User: A serine between an aspartate and a leucine stands out in this site, as that motif typically carries the cofactor in phosphopantetheine-binding proteins. My target is one of these, from an unclassified Streptomyces, possibly a single domain of it.

Target: MSDEFDTAEFDCDSLIQLLREEFAVPADRLRRDATLEQVGLDSLALLEVVVVLQGRAGVHLEDEFFDIRPSDTLERAAETLKTALSASPVPAVRP

Starting minibinder: SRVVRRIARQLRRLRRAARGPYAKLMVEILEQLLARIVRDGAAKLPRFRRTLPTIKNFVRKYVSESLHEGFEEAFDLFDELMDEVERAA

How do they meet?

Model: The binder's second and third helices cover that serine, the target's Ser43, and a mostly helical surface mixing hydrophobic and acidic residues. All structures and effects on binding here are computed from modelled interfaces, not measured.

User: The first candidate is Gln32Ile + Thr54Leu. Binder Gln32 touches the target's Asp42 and Leu44 and hydrogen-bonds to the Ser43 and Leu44 backbone; binder Thr54 touches target Val51.

Model: The predicted effect is negative. Both replacements keep the packing, but isoleucine cannot make those hydrogen bonds. That may be the cost, though neither change is tried alone.

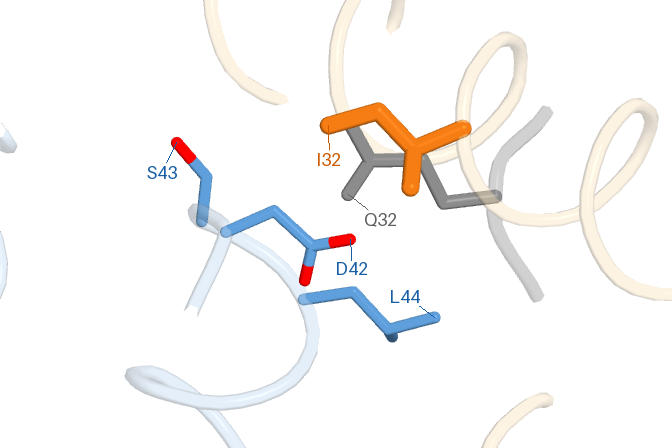
Gln32Ile beside target Asp42, Ser43 and Leu44, with the old side chain gray, the new one orange and target residues blue. These views use one predicted model apiece and draw its polar contacts as dashes; the text counts only contacts that most of the models share.

User: What about Arg50Ala + Pro53Arg in helix 3? Arg50 grazes target Val51, and Pro53 has no lasting contact.

Model: The predicted effect is positive, making this the current lead. Neither position gains contacts, but binder Lys44, Arg47 and Thr54 now reach the target's Glu22 backbone, Val52 and Glu62, respectively. Removing proline may relax the helix, but the credit belongs to the pair.

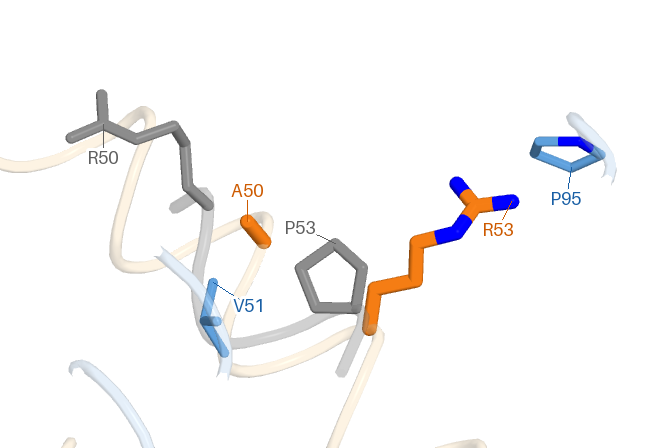
Arg50Ala + Pro53Arg with target Val51 and Pro95.

User: And Phe48Tyr + Arg53Pro? Binder Phe48 only brushes target Glu48, while Arg53 makes no stable contact.

Model: Together they have a negative predicted effect. Tyrosine still barely reaches Glu48. Despite new salt bridges elsewhere, the recent Glu22 backbone and Val52 contacts disappear, and binder Ile29 leaves target Leu47. The returning proline is a plausible but unproven cause.

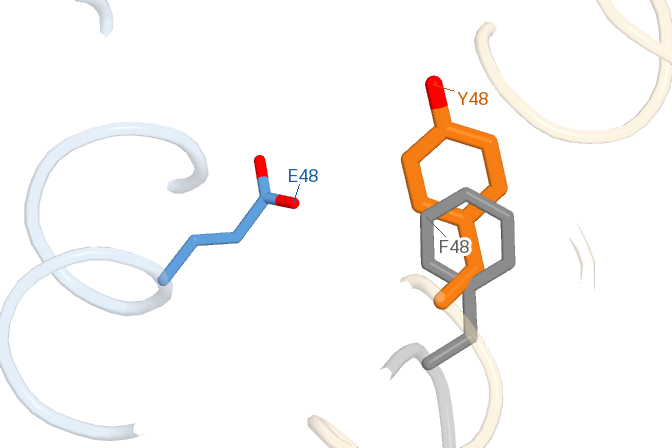
Phe48Tyr near target Glu48.

User: Helix 3's Phe58 rests against the target's Leu47, Glu62, Phe65 and Phe66. What does Phe58His do?

Model: Its predicted effect is strongly negative. Histidine hydrogen-bonds to the Glu62 backbone and keeps the packing except on Leu47. A polar ring probably suits this oily patch poorly.

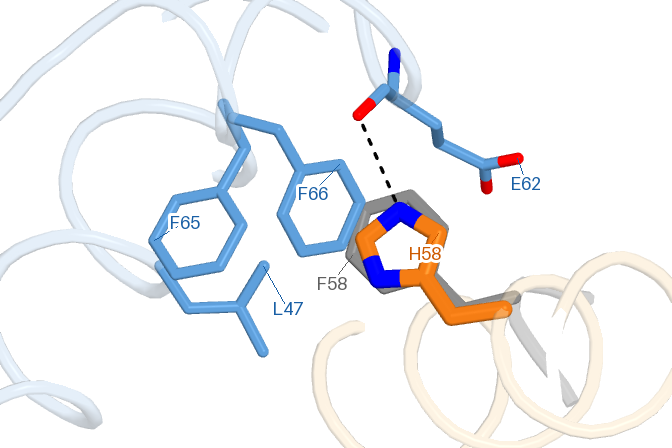
Phe58His among target Leu47, Glu62, Phe65 and Phe66.

User: In helix 2, Tyr22 lies against target Phe66. How does Tyr22Leu fare?

Model: The prediction is negative. Leucine still touches Phe66, but binder Glu28 loses its hydrogen bond to target Ser43, perhaps through a small shift in the helix.

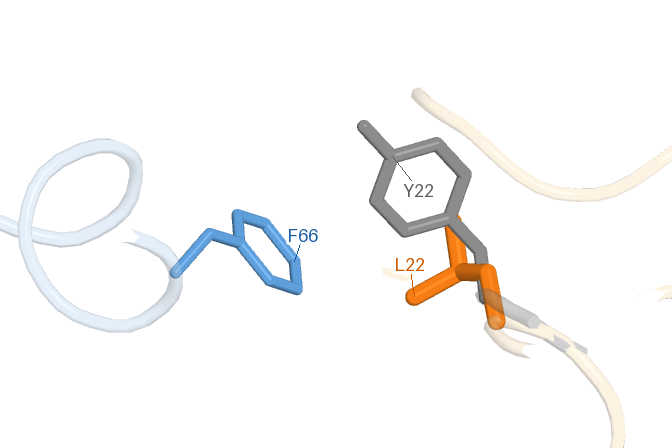
Tyr22Leu beside target Phe66.

User: Next is Arg47Tyr. This helix 3 arginine forms a salt bridge and a backbone hydrogen bond with target Glu22, and touches Glu48 and Val52.

Model: A large negative effect is predicted. Tyrosine manages only a hydrogen bond to Glu22, and binder Lys44 loses its hold there too. These acidic neighbors probably favor a long, positively charged side chain.

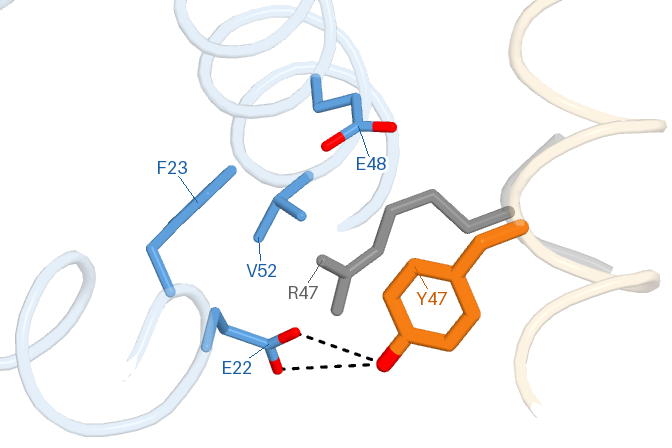
Arg47Tyr with target Glu22, Phe23, Glu48 and Val52.

User: What about Leu33Lys, where helix 2 meets target Leu44?

Model: The predicted effect is sharply negative, and the binder can no longer be placed reliably. New contacts are therefore unknown, but a charge likely disrupts the leucine-to-leucine packing.

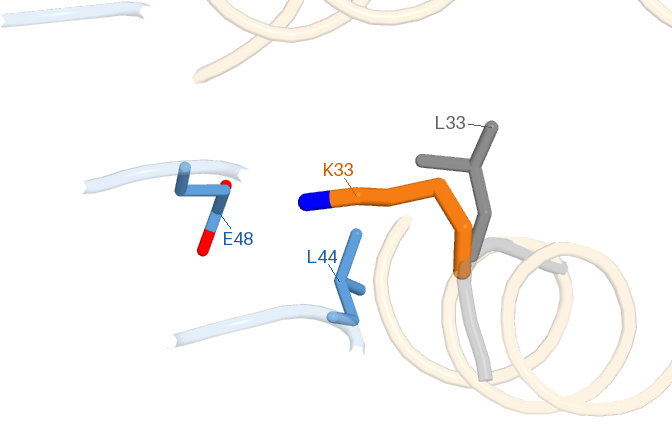
Leu33Lys overlaid on the earlier design's pose, with target Leu44 and Glu48.

User: Back to the tyrosine against target Phe66: Tyr22Val?

Model: This has a positive predicted effect and becomes the current lead. Valine keeps the Phe66 contact, while binder Thr54 slips off target Val51. The contacts don't explain why valine helps where leucine hurts.

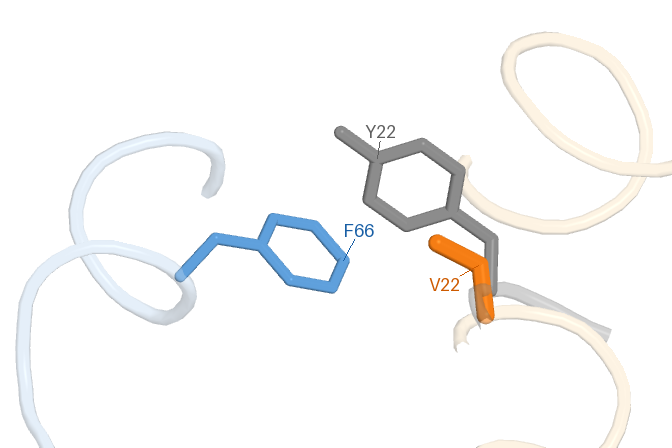
Tyr22Val beside target Phe66.

User: Helix 2's Arg36 leans on target Leu44 and forms a salt bridge with Glu48. What happens with Arg36Phe?

Model: The effect is predicted to be strongly negative. Phenylalanine keeps the Leu44 packing, but the salt bridge goes, as does binder Glu28's bond to target Ser43. The missing charge probably matters.

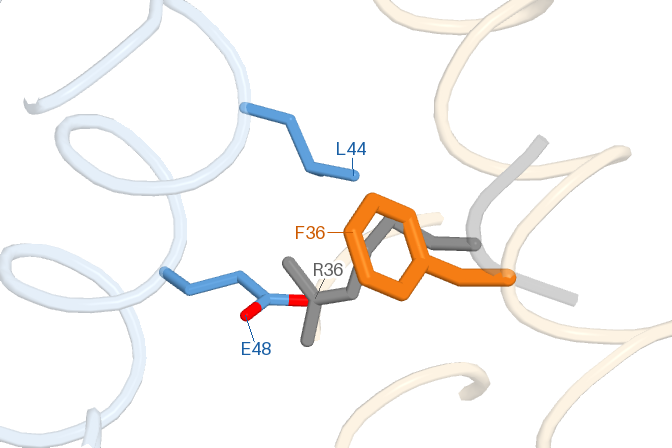
Arg36Phe with target Leu44 and Glu48.

User: And Thr51Tyr, in helix 3? The threonine sits against target Leu47.

Model: Its predicted effect is heavily negative. Tyrosine reaches the target's Leu44, Glu48 and Val51 instead, while binder Arg47 loses its packing and Ile29 leaves target Leu47. The ring seems to crowd its neighbors.

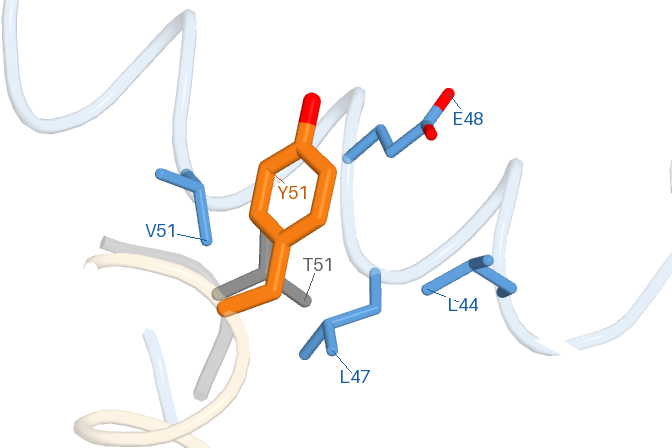
Thr51Tyr among target Leu44, Leu47, Glu48 and Val51.

User: How about Phe58Leu, replacing the ring that touches target Leu47, Glu62, Phe65 and Phe66?

Model: The predicted effect is positive, so it takes over as the current lead. Leucine touches only Glu62 and Phe66, but binder Thr54 regains target Val51 and hydrogen-bonds to Gln54, and binder Tyr62 packs against target Asp63. A smaller side chain that stays nonpolar may let helix 3 settle better.

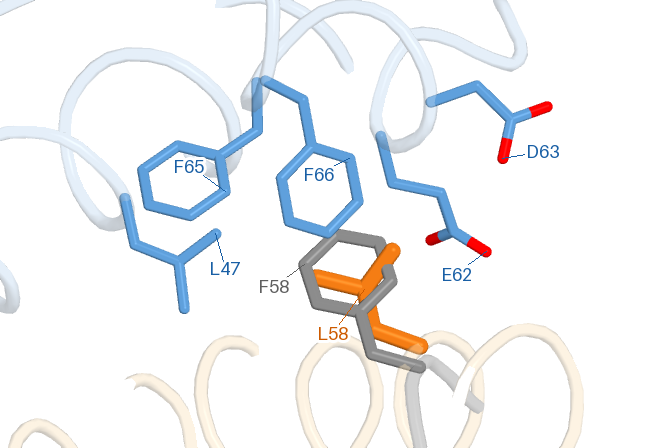
Phe58Leu with target Leu47, Glu62, Asp63, Phe65 and Phe66.

User: What does Arg36Lys do to the contacts with target Leu44 and Glu48?

Model: The predicted effect is neutral, so the current lead stays. Lysine preserves both the packing and the salt bridge, suggesting that either long cation serves.

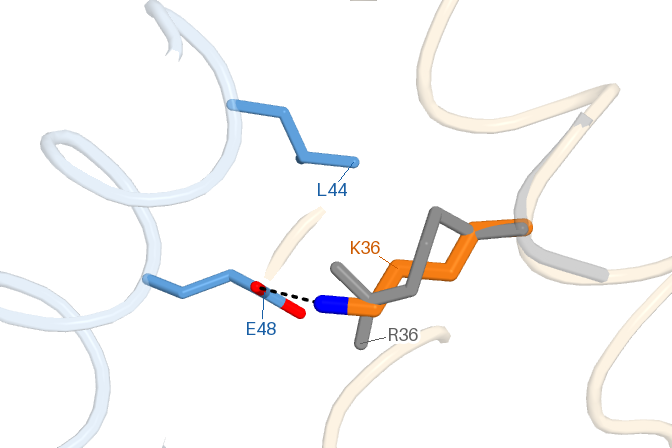
Arg36Lys with target Leu44 and Glu48.

User: In the current lead, helix 3's Lys44 only skims target Glu22. And Lys44Arg?

Model: No real difference is predicted, and the lysine stays. Arginine hydrogen-bonds to the Glu22 backbone, but such a peripheral bond may be worth little.

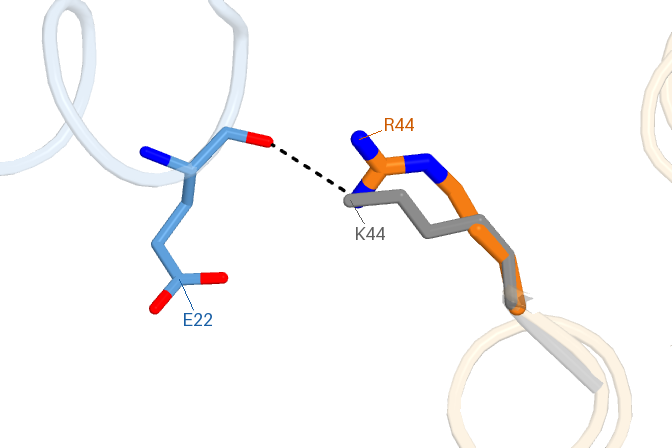
Lys44Arg near target Glu22.

User: Consider Arg36His + Leu58Asn. The arginine contacts target Leu44 and Glu48, the leucine target Glu62 and Phe66.

Model: The pair has a strongly negative predicted effect. Both keep their packing partners, but the Glu48 salt bridge vanishes and a polar amide now faces Phe66. Either could hurt, judging by earlier candidates.

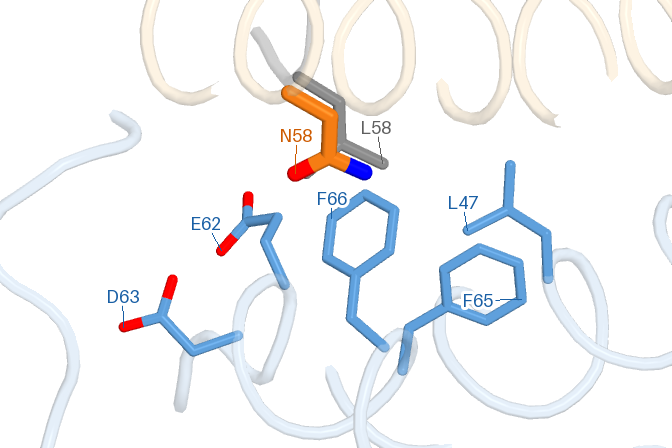
Leu58Asn with target Leu47, Glu62, Asp63, Phe65 and Phe66.

User: Binder Ala50 hardly reaches target Val51. What about Ala50Val?

Model: Neutral is the prediction, so alanine remains. Valine does pack against Val51, but binder Thr54 loses its bond to target Gln54 and binder Asn57 its packing on target Glu62, possibly cancelling the gain.

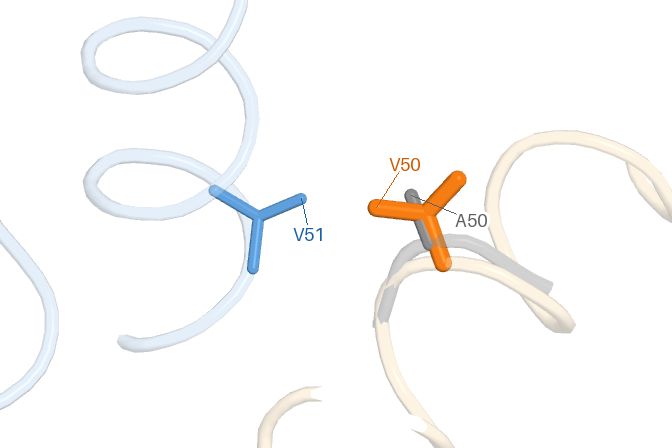
Ala50Val beside target Val51.

User: Helix 2's Ile29 nestles among the target's Ser43, Leu44, Leu47 and Phe65. How does Ile29Tyr fare?

Model: The predicted effect is strongly negative. Tyrosine touches the same residues, but binder Val22 and Leu25 lose target Phe66 and Phe65, respectively, despite new polar contacts elsewhere. Its bulk probably levers the helix away.

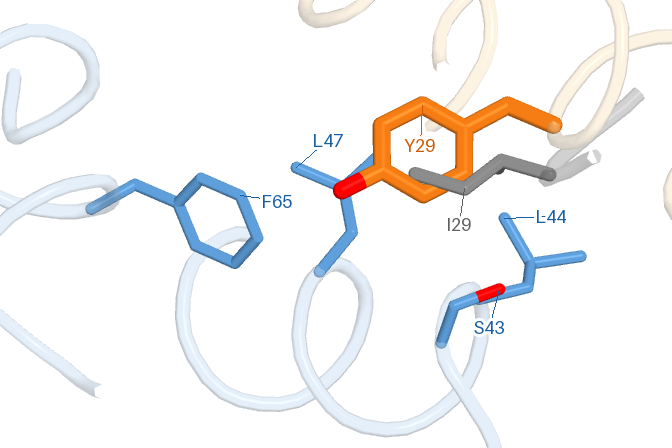
Ile29Tyr among target Ser43, Leu44, Leu47 and Phe65.

User: Which design is best overall?

Model: The one carrying Tyr22Val + Arg50Ala + Pro53Arg + Phe58Leu. Its interface is confidently modelled, and its predicted binding is far better than the start's.

Final sequence: SRVVRRIARQLRRLRRAARGPVAKLMVEILEQLLARIVRDGAAKLPRFRATLRTIKNLVRKYVSESLHEGFEEAFDLFDELMDEVERAA

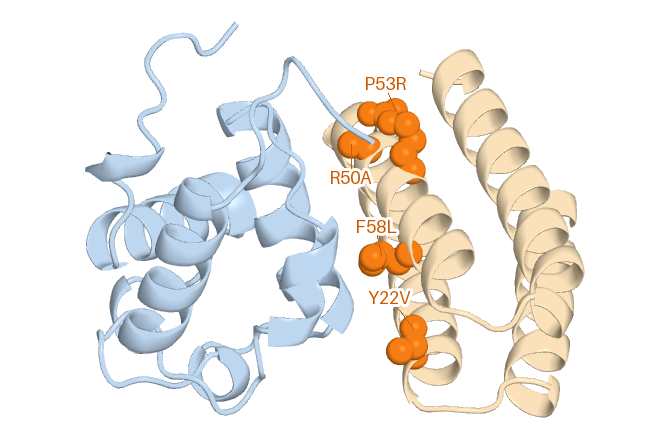
The final complex, with the target pale blue, the binder pale orange and side chains differing from the start as orange spheres.

User: What does this target want from a binder?

Model: The predictions favor compact, mostly nonpolar side chains over the target's Leu44, Leu47, Phe65 and Phe66: binder Val22, Ile29, Leu33, Thr51 and Leu58, supported by Leu25, Met26 and Ile55.

Around that core, they favor positive charges facing the target's acids: arginine or lysine at binder position 36 for Glu48, and Arg47 for Glu22. Binder Lys61 also pairs with target Asp63, though it is never varied. The best design retains hydrogen bonds from binder Glu28 and Gln32 to the target's Ser43 and Leu44, and from binder Thr54 to target Gln54.

On the binder, the predictions argue against large rings at 29 and 51, a charge at 33, polar residues at 58, uncharged replacements at 36 and 47 and, more tentatively, proline at 53.